# Designing a minibinder against a cupin

The target is a cupin from Mycolicibacterium litorale, and the sequence shown may be one domain of the protein. The site combines a patch of strands, bearing both hydrophobic and acidic side chains, with neighbouring loops and a short helix. All structures and binding outcomes here are computed predictions, with no assay behind them.

Target sequence: MPPAHPVSASVHVCTPTRREKPTVCARSRSTDRAHTVPMRPNSVVHAAALDLDHKPVPARQIVDGAPTTALEVLTELNGIEVGVWEMSTGGMRDLEADEVFVVLSGSARVEFADGSRALELGPGDVARIEAGAKTVWTVTETLRKVYVTG

Starting binder, 91 residues: PSMLQAYSSELQDKMYEIADRNPNFAEILEYMQVSPRHRKLFERWLKEKGWDPDVDDEVLEEIVDALTEEEIRELAELMREFEREREERRQ

Predicted starting complex, target first:
Amino acid sequence: MPPAHPVSASVHVCTPTRREKPTVCARSRSTDRAHTVPMRPNSVVHAAALDLDHKPVPARQIVDGAPTTALEVLTELNGIEVGVWEMSTGGMRDLEADEVFVVLSGSARVEFADGSRALELGPGDVARIEAGAKTVWTVTETLRKVYVTG
Amino acid sequence: PSMLQAYSSELQDKMYEIADRNPNFAEILEYMQVSPRHRKLFERWLKEKGWDPDVDDEVLEEIVDALTEEEIRELAELMREFEREREERRQ
């Protein structure tokens, strides 16, 4: 007796036909784009010399000027991300990750919506920001920092 | 900074746009903003669904825009559970 369900065997399980709402079906992409390669063991990155790819701050986050930011992940150590972040002059509101960072260059003030004392940041400063802090960054000289976050 | 800054401005804008109209996605986005571990969880979840999260941000923008309500609810629950497990381990 033939089964009453003739089409279930024709389902392309390894093909994403039911999920092809986007026109993109390619599952393999080159992973060799810039900064996608993790740091090799026993190596160094000269963070102050990196050429960072800046992008405009989203309009909803702009407080003043036309600031840009760049973020480049360098490596991960036991779930702790280490990277480089940079912001050009201007004002940006943000929702912060849990982080510790060291300022390599630049000048900024960070104000907190909860009334915590503002930070005045310059080269060599080490700072701690708690996850979920609502902030305003006011950058007066392009600021670059190395951060760790987990 | 927000960990969404690893993504292009256009992708960030798309994610905020979805969050404005979808509370489950707003919750997902908040986790991803404050936690690189949740951002990585999002990317791992995409991989499990058959998407390559290492594609260009333009492609990722299309993928995010096409997520169904059911997929968004699933991801939000996954992120809540991941956070509960992290909190329990600190105990």

The binder's N-terminal loop lies against target W85, D94 and A97. Helix 1 runs along target P56 to R60, helix 2 touches target L95, and helix 3 faces target E76, E81 and the C-terminus.

Each candidate is made from, and compared with, the reference, meaning the best design so far. Substitutions are always in the binder, and target residues are labelled as such.

## Candidate 1

P36S replaces a helix 3 proline that rests on target E81, T149 and G150. The predicted effect is positive, and this becomes the reference. Serine only grazes that surface, but binder K40 gains a salt bridge to target E81, and P53 a backbone hydrogen bond to target R33. Removing the rigid ring may let the helix settle differently.

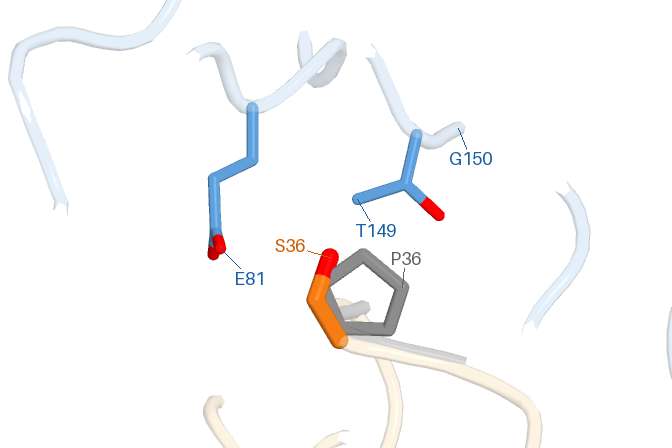
P36S beside target E81, T149 and G150, with the old side chain gray, the new one orange and target residues blue. Each close-up shows one of several predicted models, with close polar atoms joined by dashes; the discussion ignores those that don't recur across predictions.

## Candidate 2

S8N/S9P/P53V alters S8, which brushes target K55, along with S9 and P53, which hydrogen-bond to target P56 and R33 respectively. Predicted binding is reduced. Both bonds disappear, as does the one from binder Q5 to target K55. P9 packs against target K55 and P56 but has no hydrogen-bond donor, a plausible part of the cost.

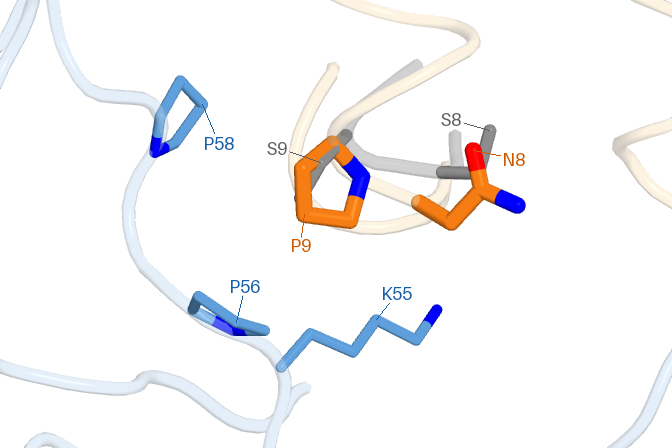
S9P and S8N with target K55, P56 and P58.

## Candidate 3

In Q5E/Q33T/R37M/D54E, the old Q5 hydrogen-bonds to target K55, T69, W85 and D94, and Q33 lies on target L95. R37 bonds to the backbone of target G79 and G150, while D54 skims target R33. The predicted effect is negative. E5 puts a negative charge beside target D94, M37 cannot make arginine's hydrogen bonds, and binder S2 loses its bonds to target D94 and L95. Any of these could contribute.

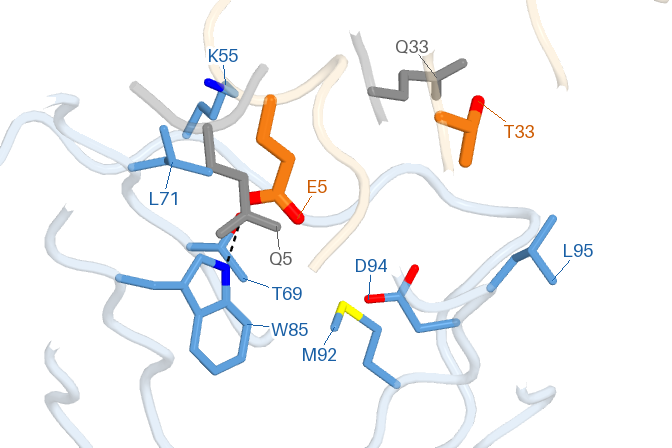
Q5E and Q33T among target K55, T69, L71, W85, M92, D94 and L95.

## Candidate 4

L67Q changes a loop leucine with no lasting target contact. Predicted binding is sharply reduced. Glutamine makes no contact either, and only the bond from binder P53 to target R33 is lost, which hardly explains so large a drop. The leucine may support the binder's own fold.

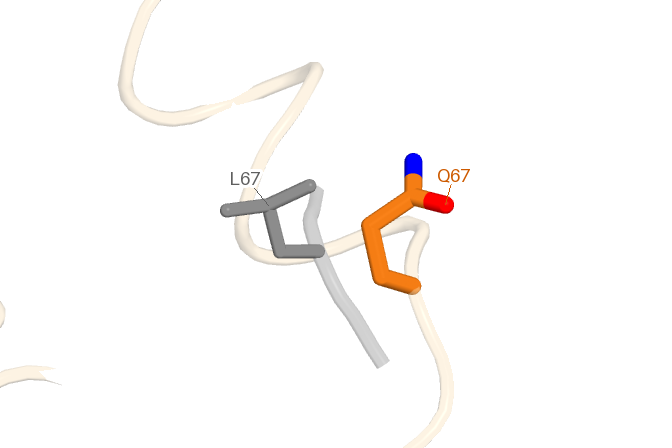
L67Q, with the old binder overlaid on the new pose and no target residue near enough to draw.

## Candidate 5

V34E/P53A/V59T/E71A replaces V34, which lies on target L95, P53, bonded to target R33, the non-contacting V59, and E71, paired with target R18. Predicted binding is essentially unchanged, so the reference stays. In a shifted pose, E34 adds contact with target A131 and G132 and a backbone bond to target D98. These gains may offset the lost links to target R18 and R33, or those links may matter little.

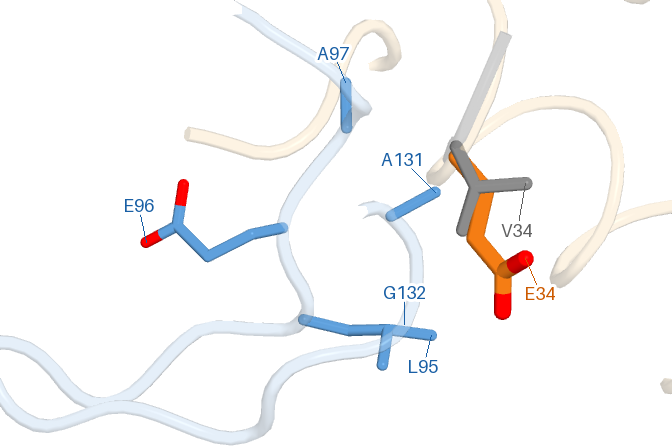
V34E with target L95, E96, A97, A131 and G132.

## Candidate 6

R39L replaces an arginine that forms a salt bridge with target E81. The predicted effect is neutral, and the substitution is not kept. Leucine has no steady contact, while binder M3 picks up target T149. The bridge seems dispensable here, perhaps because binder K40 also pairs with target E81.

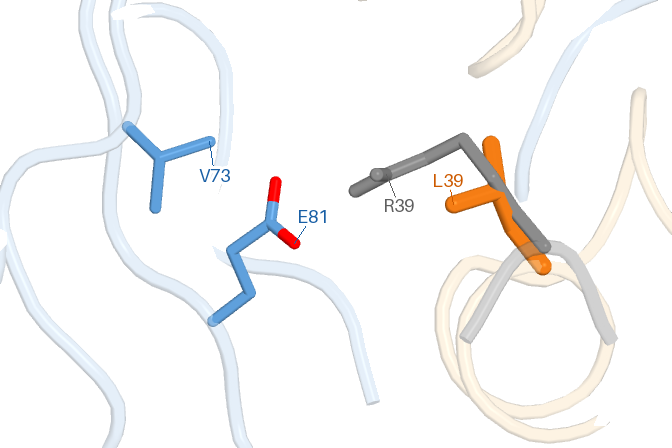
R39L near target V73 and E81.

## Candidate 7

E30F/Q33Y/R37K changes two residues facing target L95, plus the arginine bonded to target G79 and G150. The predicted effect is strongly negative. Both aromatic rings pack on target L95, and Y33 bonds to target Q61 and D94. However, the pose moves, K37 lacks arginine's hydrogen bonds, and binder P1 and S2 lose their backbone bonds. The bulkier helix 2 may displace the N-terminal loop.

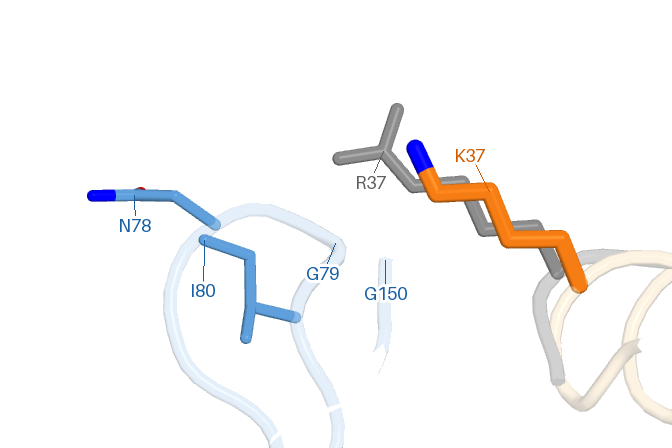
R37K with target N78, G79, I80 and G150.

## Candidate 8

S35L/R37A/E62D/E71D involves S35, which grazes target A97, and again R37 and E71, with their links to the target's G79, G150 and R18. E62 has no contact. Predicted binding is reduced. L35, S36 and A37 of the binder all reach target G150, but the salt bridges to target R18 and from binder K40 to target E81 vanish. The new contacts apparently fail to repay the lost polar ones.

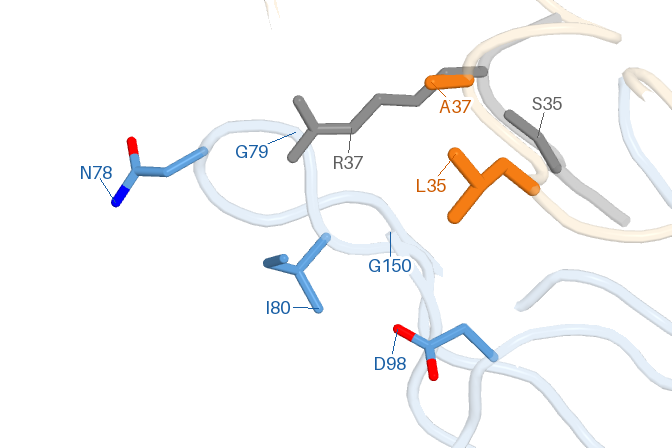
R37A and S35L with target N78, G79, I80, D98 and G150.

## Candidate 9

In D13E/Q33M/V34T/W51Y, the old D13 barely reaches target P58, Q33 and V34 lie on target L95, and W51 rests on target K21. Predicted binding is improved, and all four substitutions enter the reference. M33 and T34 stay on target L95, E13 brushes target P58 and A59, Y51 skims target R18, and binder Y16 gains packing on target P58. Flexible, nonpolar methionine may suit the target leucine, though no substitution can be credited alone.

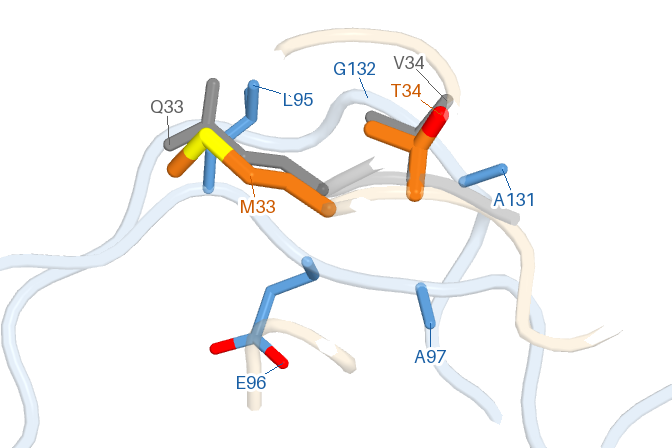
V34T and Q33M with target L95, E96, A97, A131 and G132.

## Candidate 10

S9T/S36L/V55A changes S9, bonded to the backbone of target P56, and two light contacts: S36 at target E81 and T149, and V55 at target R33. The predicted effect is positive, making this the reference. T9 keeps the hydrogen bond and adds packing on target P56 and P58, while L36 packs on target E81 and T149. As the pose shifts, binder E13 bonds to target A59 and R37 lets go of target G79. Added nonpolar contact at positions 9 and 36 probably helps, but their shares cannot be separated.

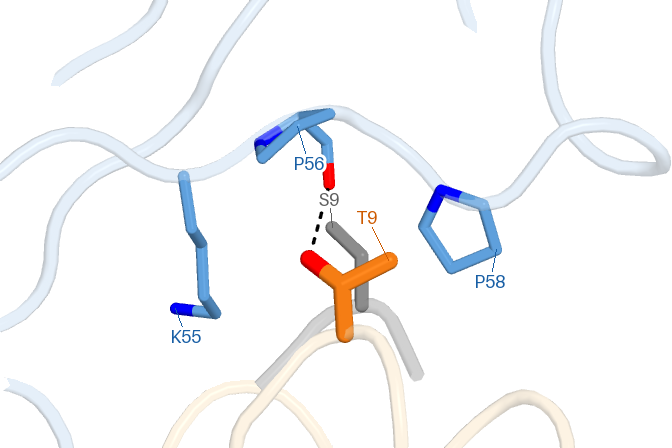
S9T with target K55, P56 and P58.

## Candidate 11

P53T replaces a loop proline that now has no steady target contact. Predicted binding is about the same, and the reference is retained. The pose shifts and threonine just reaches target D32, suggesting a peripheral position.

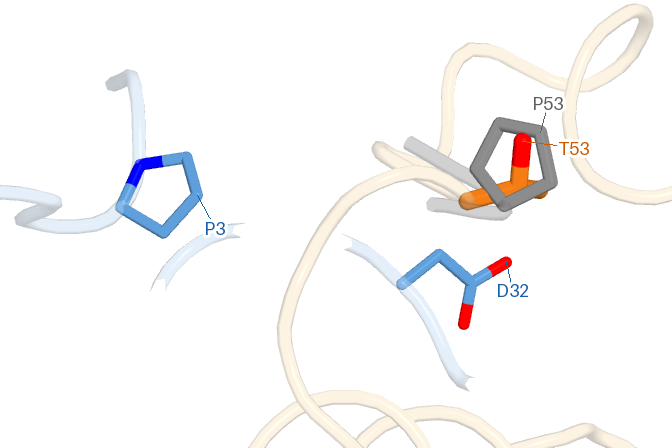
P53T with target P3 and D32.

## Candidate 12

T9Q/Y16Q/E30I/D52L changes T9, on target P56 and P58, and Y16, which covers target P58, R60 and Q61 and bonds to the last. E30 lies on target L95, and D52 is free of the target. Predicted binding is greatly reduced. In the altered pose, Q9 loses its hydrogen bond, Q16 retains only target R60, and binder Q12 leaves target P58. I30 still touches target L95, so the loosened grip of helix 1 is the likeliest cause.

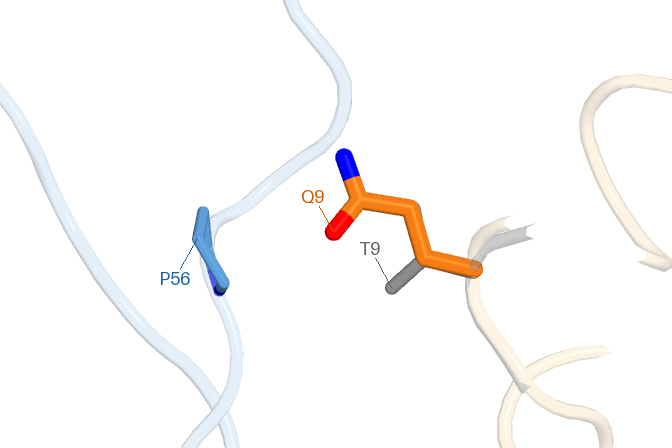
T9Q near target P56, with the old binder overlaid on the new pose.

## Candidate 13

L36F/D56L/D57E replaces L36, on target E81 and T149, D56, which brushes target S28 and T31, and the non-contacting D57. Here the predicted effect is negative. F36 also reaches target G150, but the pose shifts, parting binder M3 from target T149 and loosening Q5's packing on target W85. The ring may be too bulky, although the loss of either aspartate could matter too.

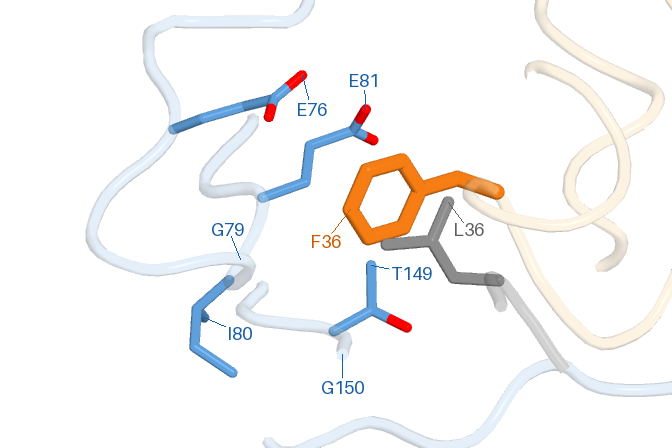
L36F with target E76, G79, I80, E81, T149 and G150.

## Candidate 14

D57H changes a helix 4 residue with no lasting target contact. Predicted binding is effectively unchanged, and the reference stands. Despite a shift in pose, histidine finds no partner either, so the negative charge here seems unnecessary.

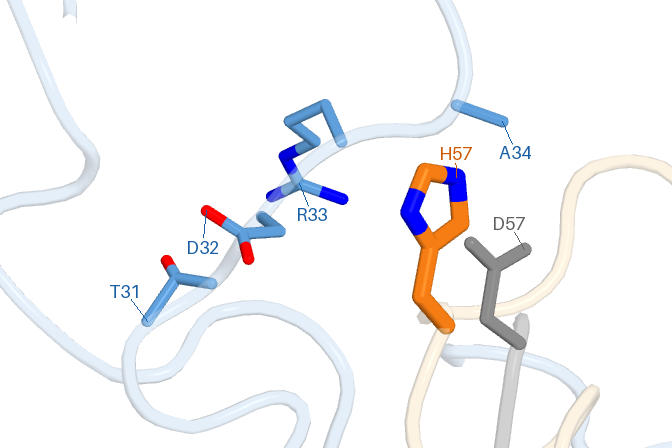
D57H with target T31, D32, R33 and A34.

## Candidate 15

K40R replaces the lysine paired with target E76. The predicted effect is negligible, and lysine stays. In a shifted pose, arginine keeps the salt bridge and adds a hydrogen bond to the backbone of target G79. Either positive side chain appears to serve.

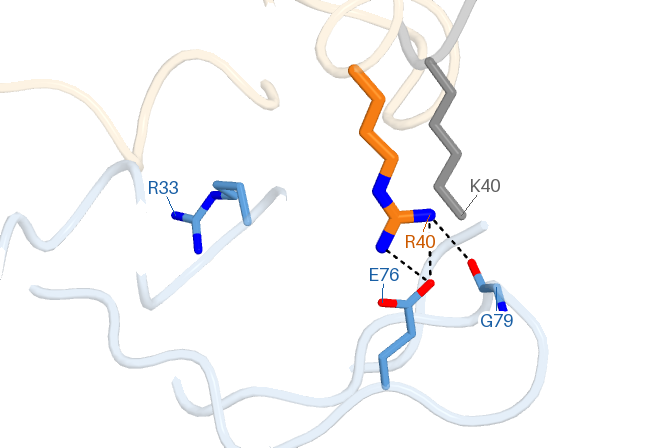
K40R with target R33, E76 and G79.

## Candidate 16

S2W/S8D/R39K/D57G changes S2, whose backbone bonds to target D94, S8, which grazes target K55, R39, paired with target E81, and the non-contacting D57. Predicted binding is reduced. The pose moves, W2 barely meets target D94, K39 makes no bridge, and binder P1 loses its bond to target A97. Since candidates 6 and 14 tolerate changes at positions 39 and 57, suspicion falls mainly on tryptophan disturbing the N-terminal loop.

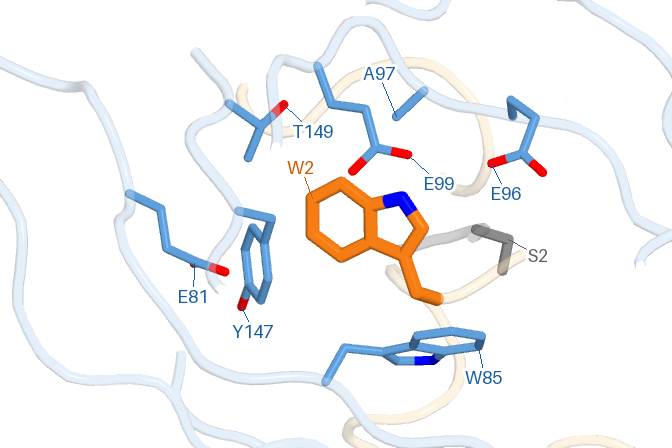
S2W with target E81, W85, E96, A97, E99, Y147 and T149.

## Candidate 17

E13R/Y16L/D57E replaces E13, which lies on target P58 and bonds to target A59, Y16, spread over target P58, R60 and Q61, and again D57. The predicted effect is negative. The pose shifts, R13 and E57 make no steady contact, and L16 keeps only target R60. Leucine lacks tyrosine's broad ring and hydroxyl, and R13 may be repelled by target R60.

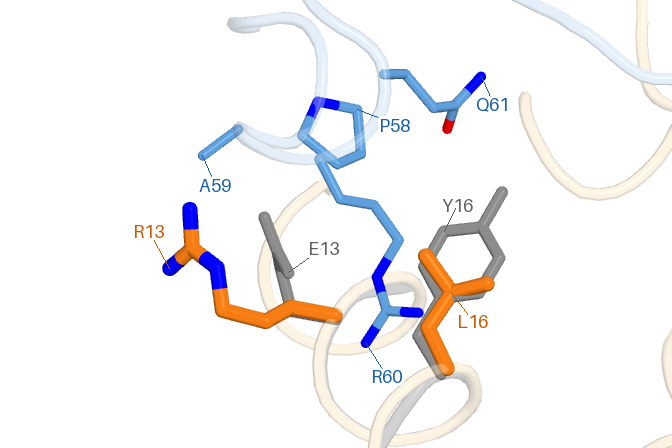
Y16L and E13R with target P58, A59, R60 and Q61.

## The resulting design

Candidate 10 is the best overall, with a confidently modelled interface and predicted binding far better than at the start. It carries S9T/D13E/Q33M/V34T/P36L/W51Y/V55A.

Final binder: PSMLQAYSTELQEKMYEIADRNPNFAEILEYMMTSLRHRKLFERWLKEKGYDPDADDEVLEEIVDALTEEEIRELAELMREFEREREERRQ

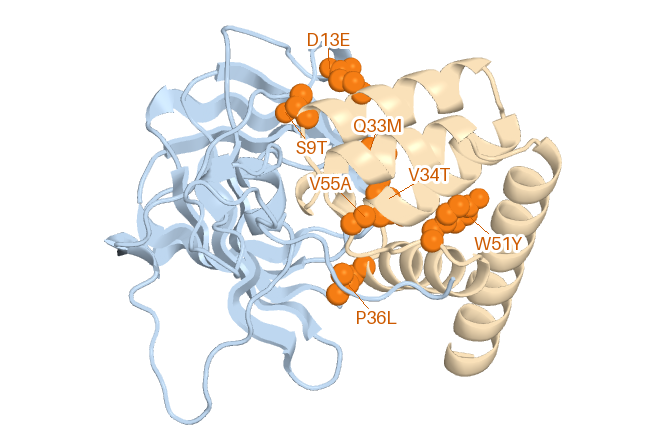
The final complex, with the target pale blue, the binder pale orange and side chains that differ from the start as orange spheres.

## What this target wants from a binder

The predictions favor an N-terminal loop held close to the target, with binder P1 and a small residue at position 2 making backbone bonds to target A97 and D94. Neutral, polar Q5 suits target T69 and W85. On helix 1, they favor a small hydroxyl-bearing residue at position 9, glutamate at 13 and tyrosine at 16, covering target P56 to Q61.

Against target L95, the preferred binder pair is the modestly sized M33 and T34. On helix 3, the predictions favor leucine at 36, arginine at 37 to bond to target G150, and a positive charge at 40 for target E76. Binder positions 39, 53 and 57 tolerate the single substitutions tried.

They argue against an acid at binder position 5, aromatic bulk at 2, 30, 33 or 36, and giving up Y16, although these lessons come from grouped substitutions. The clearest single warning is to keep binder L67, where glutamine sharply reduces predicted binding even though neither residue holds the target.